Reading a nanobody interface on an Acinetobacter WG repeat-containing protein

The starting design is a nanobody of 112 residues, modelled with its CDR3 loop lying against strands and loops near the C-terminal end of the target. The target is a WG repeat-containing protein from Acinetobacter, possibly just one domain of it.

Target sequence: MKRTEIFNNFQCPFINGIFLHNGEIFVLDYRNKDNATVDIVRKLNFFDDKVKKADLIDFDYMGQISYADYQIRYGEGSFGGDGVVGLFLKNELVWFLFLENSNPFCKAIIKDHIVFVQSTNGVIFSIPIDNPQLLQVVKNPDFL

Starting design: EVQLVESGGGLVQAGGSLRLSCVASGIIISDHIMAWYRQPPGNERDWVATIYSDIELYADSVKGRFTVSRDNAKNTLYLQMNSLEPEDTATYYCWDQAYVIWGQGTLVTVSS

Structure prediction before any mutation:
Amino acid sequence: MKRTEIFNNFQCPFINGIFLHNGEIFVLDYRNKDNATVDIVRKLNFFDDKVKKADLIDFDYMGQISYADYQIRYGEGSFGGDGVVGLFLKNELVWFLFLENSNPFCKAIIKDHIVFVQSTNGVIFSIPIDNPQLLQVVKNPDFL
Amino acid sequence: EVQLVESGGGLVQAGGSLRLSCVASGIIISDHIMAWYRQPPGNERDWVATIYSDIELYADSVKGRFTVSRDNAKNTLYLQMNSLEPEDTATYYCWDQAYVIWGQGTLVTVSS
Repeated sequence: MKRTEIFNNFQCPFINGIFLHNGEIFVLDYRNKDNATVDIVRKLNFFDDKVKKADLIDFDYMGQISYADYQIRYGEGSFGGDGVVGLFLKNELVWFLFLENSNPFCKAIIKDHIVFVQSTNGVIFSIPIDNPQLLQVVKNPDFL
Repeated sequence: EVQLVESGGGLVQAGGSLRLSCVASGIIISDHIMAWYRQPPGNERDWVATIYSDIELYADSVKGRFTVSRDNAKNTLYLQMNSLEPEDTATYYCWDQAYVIWGQGTLVTVSS
């Protein structure tokens, strides 16, 4: 099954990370204790054997927003503790985030080519549209 | 109070160089994702360059001409702009991704 078919069927490999259009995968370590942090721990390619052998998980988009030709669709993984967000350009997936233990993503905005997505536990992630691997937890208490 | 203050903008002829500075106060930026954006007259704000740790990323339009750097002792972000072209004319903004704050901007005008 092609990569795009997996995501179009509302599935993704069970890998905590960001999946780029070019097949790159940035594996993430998300720690939600005291000060939530997210870090890149390794890079994979979609065609690596580890990725091909990974279980597929189901996810659901629960909301969306539009900004010019971009669309952000956000939601949850099938087990209820995970968040998902996909960036689309003219209905084609550009990148997809699966974040284990983030809680579902329930709100999103796009501002100045940055996606801001909020989980149900209140944590906000900033995700540059052009370099989503540089996602970061928002630390500013006044941002909300 | 958390502040980012840009400086170093001005008028320069095509082919020239400028160095922009962004001084942060009220926060330490050494472990933050920091970026430069620019807003050409009458247009949206565009990404220029990002620095995080030892990683530097550049928009294709400035790659090879611009260099982003950071001096942690001075809590300052820099943008070295070489081989400037008229299309580089814009207000340049410093951005701290962790705090989601912008500077007030510094104007760069490149004449032909």

Numbering runs sequentially along each chain, with no antibody scheme. All structures and effects on binding here are computational judgments of a modelled interface, and none is a measurement.

In CDR3, the binder's Gln97 hydrogen-bonds to the target's Ser126 and the backbone of Leu134, while its Ala98 and Tyr99 use their backbones to bond with the target's Gln136, Lys139 and Asn140. The binder's Val100 rests against target residues Phe116, Val138 and Phe143, its Trp95 against Ile114, and its Trp102 against Asp112. From CDR1 and CDR2, Ile33, Thr50 and Leu57 gather around the target's Leu134. This design is our first running best.

We begin with Y99R and V100G. The binder's Tyr99 lies along the target's Lys139 and Asn140, and its Val100 occupies the hydrophobic patch around Phe116. Could these substitutions cost the binder some of its grip?

Prediction: yes, the grip loosens sharply, and the model finds no reliable placement for the binder. Glycine gives up the side chain that covers the patch, and arginine brings positive charge near the target's Lys139. Either could be responsible.

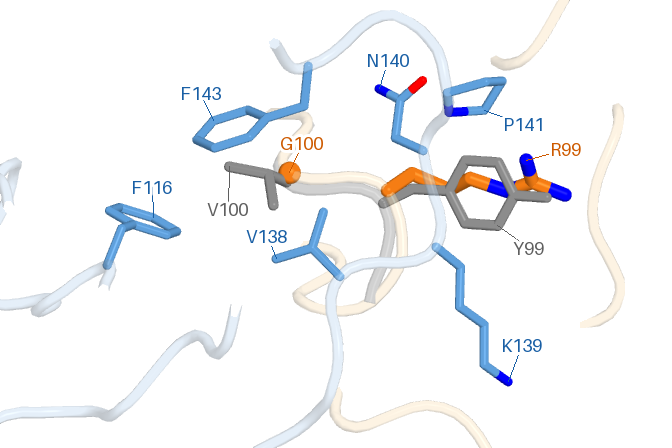
Y99R and V100G, overlaid on the earlier pose near target residues Phe116, Val138, Lys139, Asn140 and Phe143, with old side chains gray, new ones orange and the target's residues blue. The close-ups each come from a single predicted structure, whose polar contacts are dashed; only those that persist from model to model count as bonds in the text.

The binder's Ser30, in CDR1, has no consistent contact with the target. What is your verdict on S30E: a help, a hindrance or neither?

Prediction: neither, really. Glutamate finds no lasting partner either, so the added charge probably just sits in solvent. The starting design remains the running best.

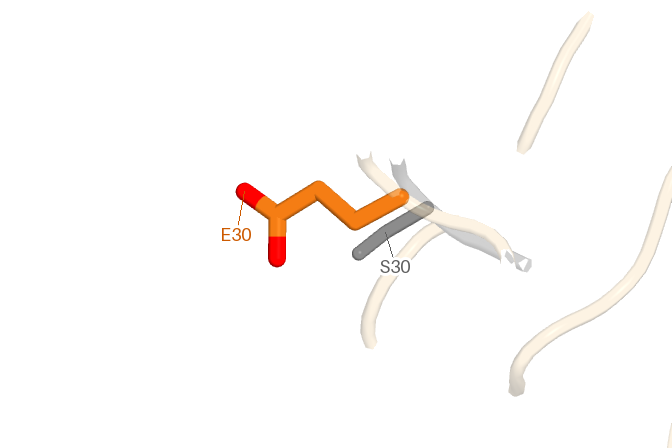
S30E, with no target residue near enough to be drawn.

Now take D31N with Y52W. The binder's Asp31 grazes the target's Gln136 and Lys139, and its Tyr52 grazes Asp39 and Leu134. Does this candidate lose affinity?

Prediction: yes, affinity is lost, and the pose becomes uncertain. Asparagine removes a negative charge near the target's lysine, and tryptophan may crowd the edge of the site, but we cannot separate the two effects.

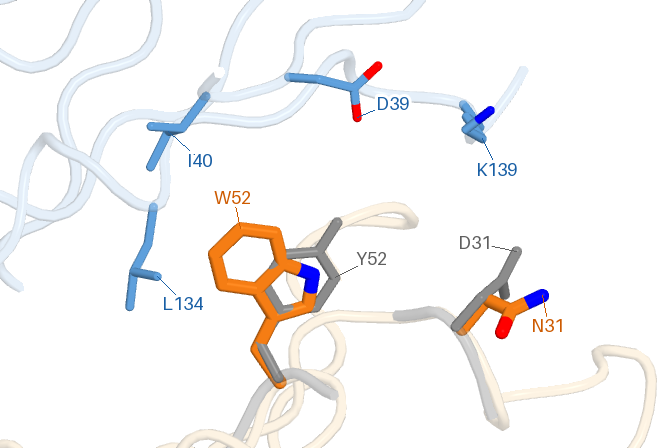
D31N and Y52W, with target residues Asp39, Ile40, Leu134 and Lys139.

D31E lengthens that same binder aspartate, and V100I enlarges the valine lying on the target's Phe116, Val138 and Phe143. Could two such conservative substitutions weaken the grip?

Prediction: yes, severely, and no dependable pose emerges. Each side chain keeps its chemical character and gains a single carbon, which suggests that at least one of these positions is particular about shape.

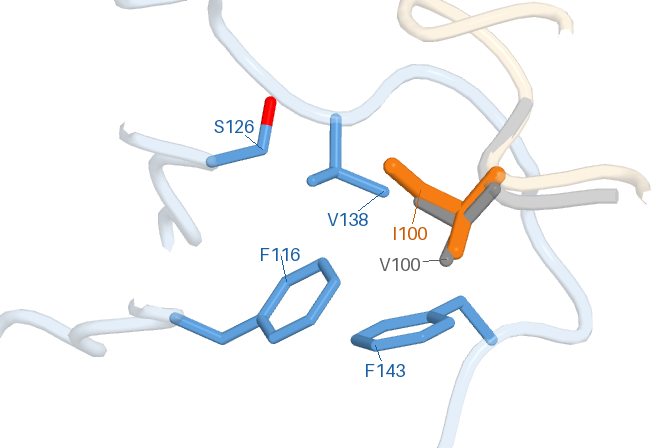
V100I, with target residues Phe116, Ser126, Val138 and Phe143.

The binder's Ile101, in CDR3, only brushes the target's Asn140. Would you call I101F a help, a hindrance or neither?

Prediction: a hindrance, leaving the binder without a settled position. So light a contact hardly explains this, though the ring might disturb the neighbouring CDR3 residues.

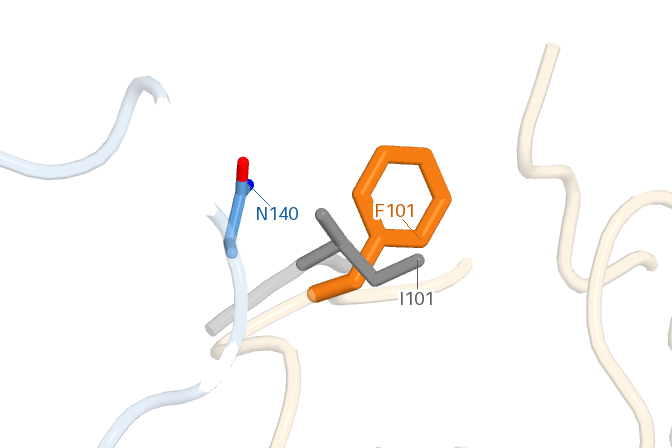
I101F beside the target's Asn140.

Y52G strips the CDR2 tyrosine of the side chain that skims the target's Asp39 and Leu134. Does the binder lose affinity?

Prediction: no, it gains affinity, and this candidate becomes the running best. Gly52 makes no stable contact itself. However, the binder's Asp31 and Ile33 gain backbone hydrogen bonds to the target's Gln136, and its Ile55 settles on Leu134. Removing the ring may let the nearby loops seat differently.

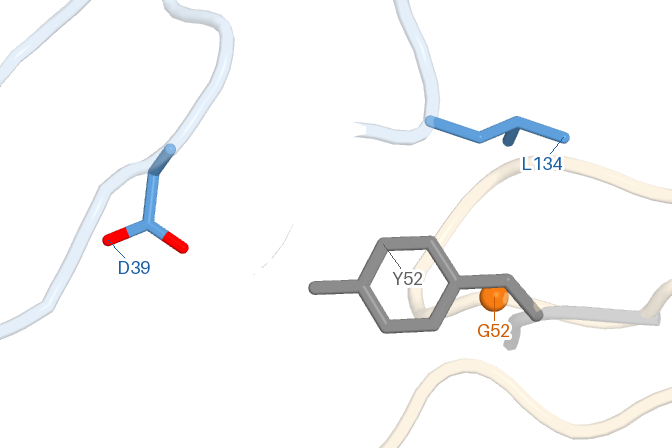
Y52G, with target residues Asp39 and Leu134.

With Gly52 in place, consider I29V in CDR1 and E56L in CDR2. Neither original residue has a regular contact with the target. Could the pair cost the binder any grip?

Prediction: no, the grip tightens greatly, and both substitutions are carried forward. The new residues also stay clear of the target, but the binder's framework engages: Tyr37 meets the target's Ile114, Glu44 meets Tyr67, and Arg45 meets Asp112. Meanwhile the binder's Asp31 loses its hydrogen bond to Gln136 and a salt bridge to Lys139, and its Ile33 leaves Leu134. The effect seems indirect, perhaps a shift in how the whole nanobody sits, and neither substitution can be credited alone.

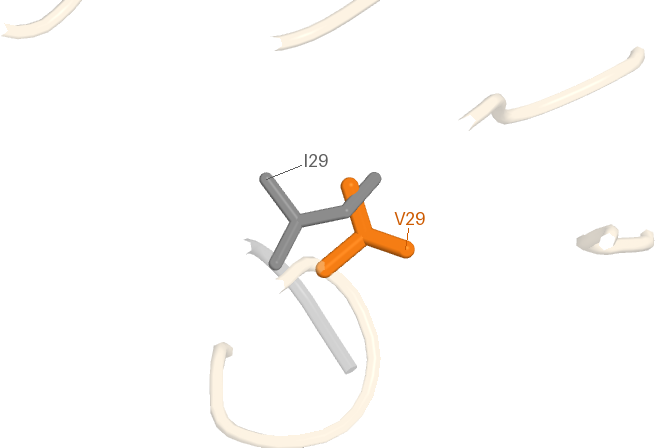
I29V in the superimposed binders, with no target residue near enough to be drawn.

In this running best, the binder's Ile55 rests on the target's Leu134. How do you judge I55L: help, hindrance or neither?

Prediction: a serious hindrance, with no trustworthy pose. Leucine is as large and as hydrophobic as isoleucine, so the contacts offer little explanation. Its different branching may not suit the loop as it stands, with glycine at position 52.

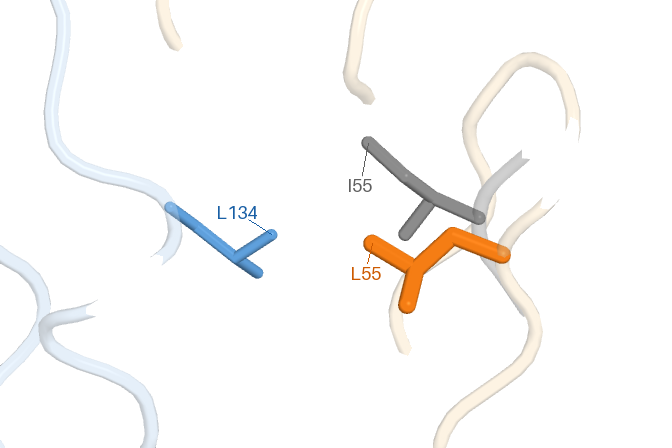
I55L beside the target's Leu134.

The next candidate pairs I55L, at that Leu134 contact, with A98I. The binder's Ala98 shares a backbone-to-backbone hydrogen bond with the target's Lys139. Is affinity lost?

Prediction: yes, heavily, and the model again cannot place the binder with confidence. A branched side chain could hinder the close backbone approach, but I55L already does comparable harm alone, so we learn little about position 98.

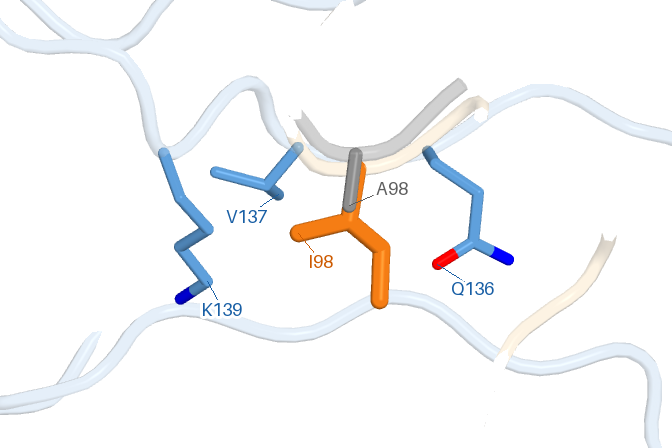
A98I, with target residues Gln136, Val137 and Lys139.

Now try A98M with V100T, changing the binder alanine that bonds to the target's Lys139 and the valine on its hydrophobic patch. Could these loosen the grip?

Prediction: yes, by a wide margin, and the pose is unresolved. Threonine has roughly valine's shape but offers a hydroxyl to a nonpolar surface, while methionine may be too long for its place. Either or both could matter.

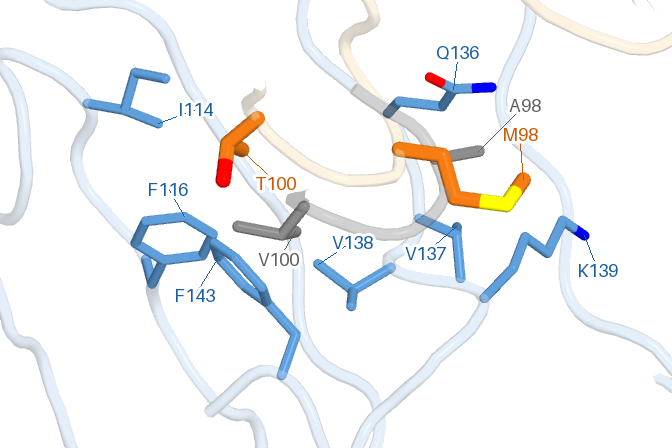
A98M and V100T, with target residues including Phe116, Gln136, Val138, Lys139 and Phe143.

Suppose we combine G52Y with I55L. The binder's Gly52 has no firm contact, and its Ile55 still lies on the target's Leu134. Is this a help, a hindrance or neither?

Prediction: a help, and the candidate becomes the running best. The restored Tyr52 makes no consistent contact, Leu55 keeps the contact with Leu134, and the binder's Ile33 regains its own. The same leucine that is predicted to be damaging with Gly52 is accommodated with Tyr52, possibly because tyrosine steadies CDR2. A substitution's value depends on its neighbours.

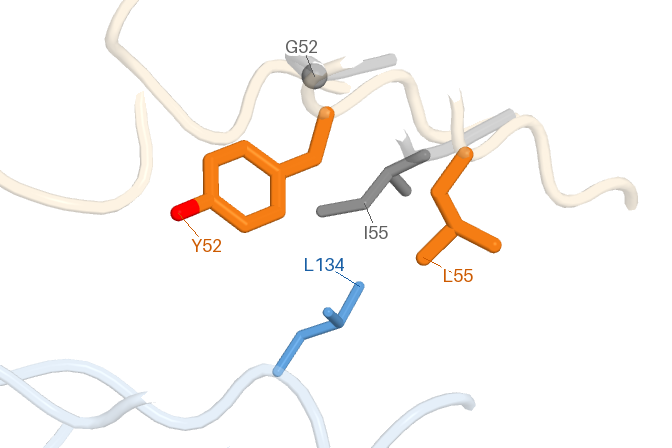
G52Y and I55L, with the target's Leu134.

The binder's Leu57, in CDR2, leans on the target's Asn131. Does the L57H candidate lose affinity?

Prediction: yes, a great deal, and no convincing pose remains. Although asparagine is polar, a flat polar ring apparently cannot replace the fit that leucine provides against this target loop.

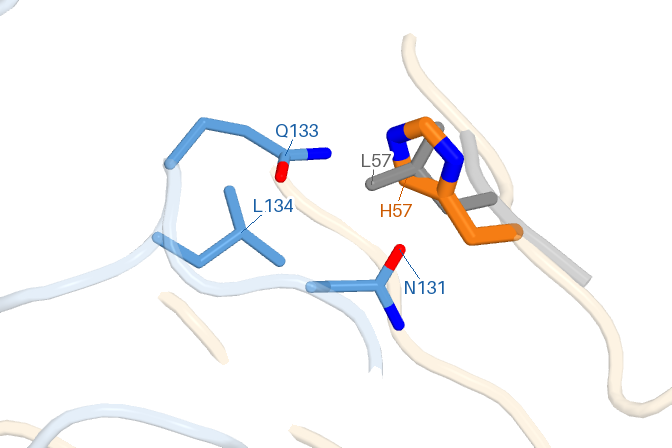
L57H, with target residues Asn131, Gln133 and Leu134.

Return to the binder's Val100, on the target's Phe116, Val138 and Phe143. Could V100Y cost some grip?

Prediction: yes, the grip loosens greatly. Tyrosine touches both phenylalanines, reaches the target's Lys111 and Ile114, and hydrogen-bonds to Asp112, while the binder's Ala98 gains a backbone bond to Gln136. Yet position 100 leaves Val138, and the binder's Tyr37 and Leu55 come away from Ile114 and Leu134. The ring probably finds its new partners by pushing the binder out of its seat.

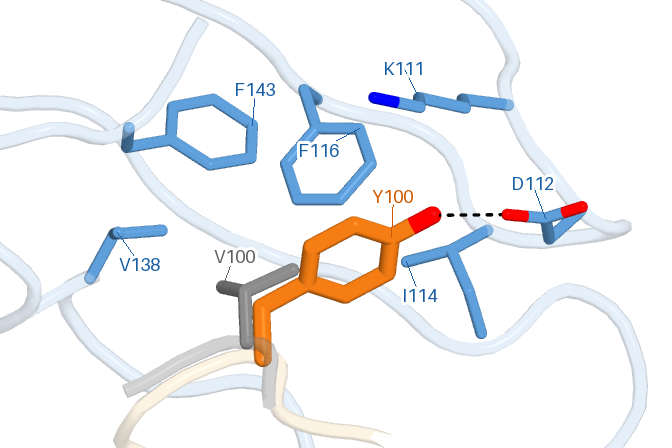
V100Y, with target residues Lys111, Asp112, Ile114, Phe116, Val138 and Phe143.

And your verdict on V100I by itself, at the same hydrophobic patch: help, hindrance or neither?

Prediction: a major hindrance. Isoleucine touches the target's Phe116, Val138 and Phe143 just as valine does, so the list of partners does not explain the loss. A reasonable inference is that the space fits valine closely, with little room for another carbon.

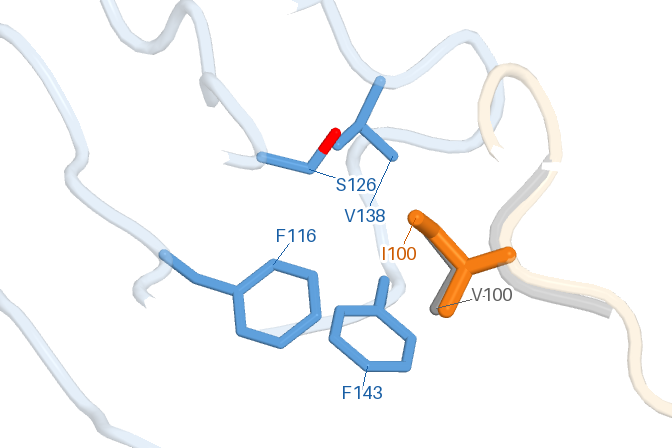
V100I alone, with target residues Phe116, Ser126, Val138 and Phe143.

Consider I33V with L55I. The binder's Ile33 sits against the target's Leu134 and Gln136, and its Leu55 against Leu134. Does this candidate lose affinity?

Prediction: yes, substantially. Val33 keeps both partners, but Ile55 only skims Leu134. The binder's Gln97 gains packing against the target's Ser126, while its Tyr37, Glu44 and Trp47 lose contact with Ile114, Tyr67 and Asp130 respectively. Small changes around Leu134 may tilt the framework away, though we cannot say which substitution is responsible.

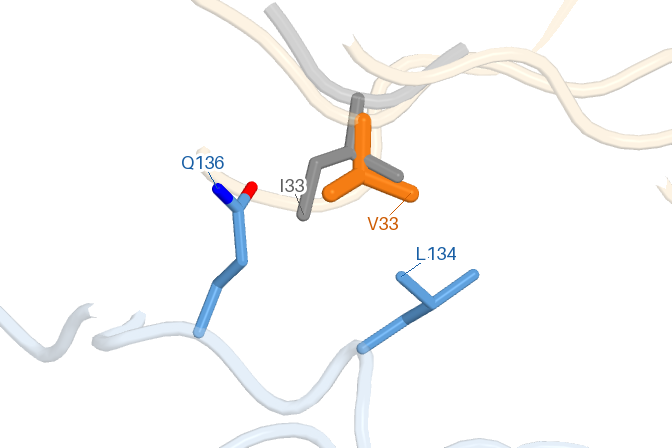
I33V, with target residues Leu134 and Gln136.

L57V shortens the binder leucine that meets the target's Asn131. Could it weaken the grip?

Prediction: yes, markedly. Valine makes only glancing contact with Asn131 and Leu134. The binder's Thr50 picks up the target's Leu134 and its Ala98 bonds to Gln136, but its Tyr37, Glu44 and Arg45 all lose their partners. Taken with the histidine result, this suggests that position 57 needs both leucine's reach and its nonpolar shape.

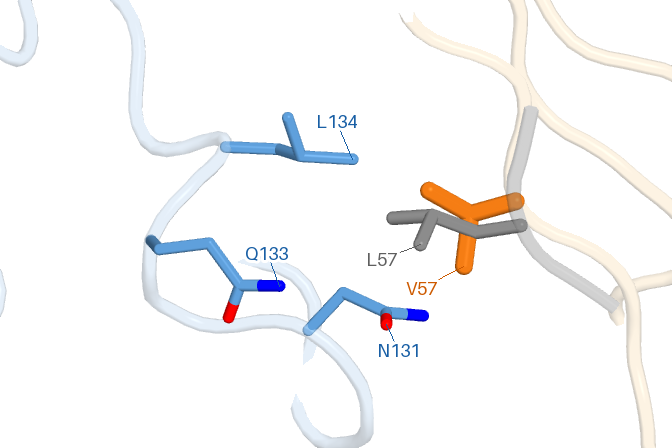
L57V, with target residues Asn131, Gln133 and Leu134.

L55E places a charge where the binder's Leu55 touches the target's Leu134. Do you expect a help, a hindrance or neither?

Prediction: neither, and the running best stays as it is. Glutamate gives up the contact and may simply turn toward solvent. With Tyr52 present, this hydrophobic contact appears dispensable.

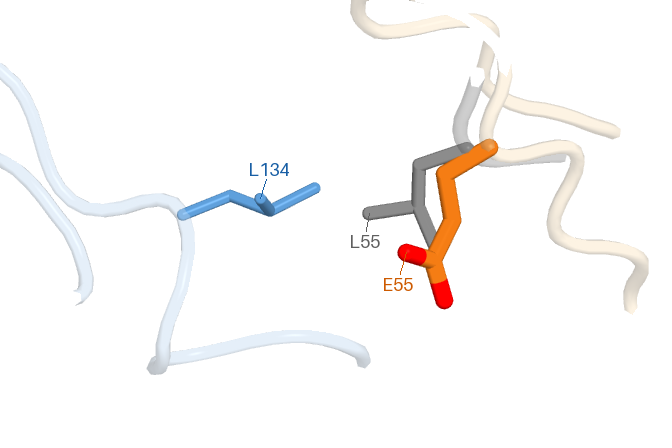
L55E beside the target's Leu134.

The overall best is therefore the candidate produced by G52Y and I55L. It differs from the start by I29V, I55L and E56L, with Tyr52 restored. It has a confidently modelled interface and is predicted to bind far better than the starting design.

Final design: EVQLVESGGGLVQAGGSLRLSCVASGIIVSDHIMAWYRQPPGNERDWVATIYSDLLLYADSVKGRFTVSRDNAKNTLYLQMNSLEPEDTATYYCWDQAYVIWGQGTLVTVSS

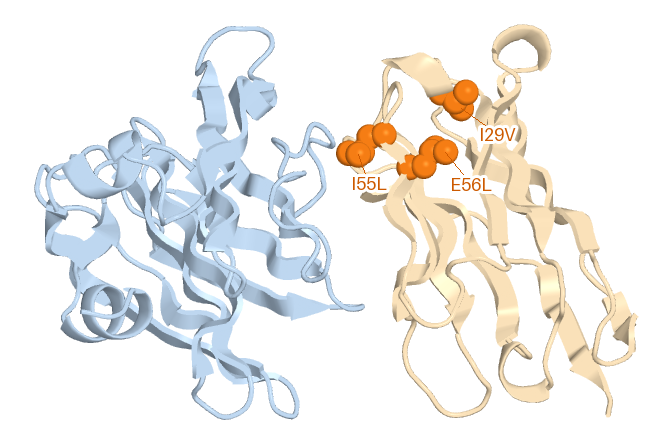
The whole final complex, with the target pale blue, the binder pale orange and side chains that differ from the start shown as orange spheres.

So what does this target want? The predictions favor a compact hydrophobic side chain at binder position 100, against the target's Phe116, Val138 and Phe143, and leucine at position 57, against Asn131. They favor keeping the rest of the CDR3 arrangement: Gln97 bonding to the target's Ser126 and Leu134, and the backbones of Ala98 and Tyr99 bonding to Lys139 and Asn140. Binder Ile33 covers the target's Leu134 and Gln136. Of these, only positions 57 and 100 are tested by single substitutions.

The best model also uses a broad surface beyond those residues. The binder's aromatic Tyr37, Trp95 and Trp102 meet the target's Ile114, and its Trp47 lies on Asp130 and Asn131. Its Glu44 hydrogen-bonds to the target's Tyr67, and its Arg45 forms a salt bridge with Asp112. Val29 and Leu56 are favored as a pair despite making no direct contact. Positions 30 and 55 tolerate glutamate in the designs tested, and position 55 should be chosen together with position 52.

The predictions argue against enlarging Val100, replacing Leu57 with a shorter or polar residue, putting phenylalanine at position 101, and pairing Leu55 with Gly52. They also counsel against adding local contacts at the price of pulling the framework off the target.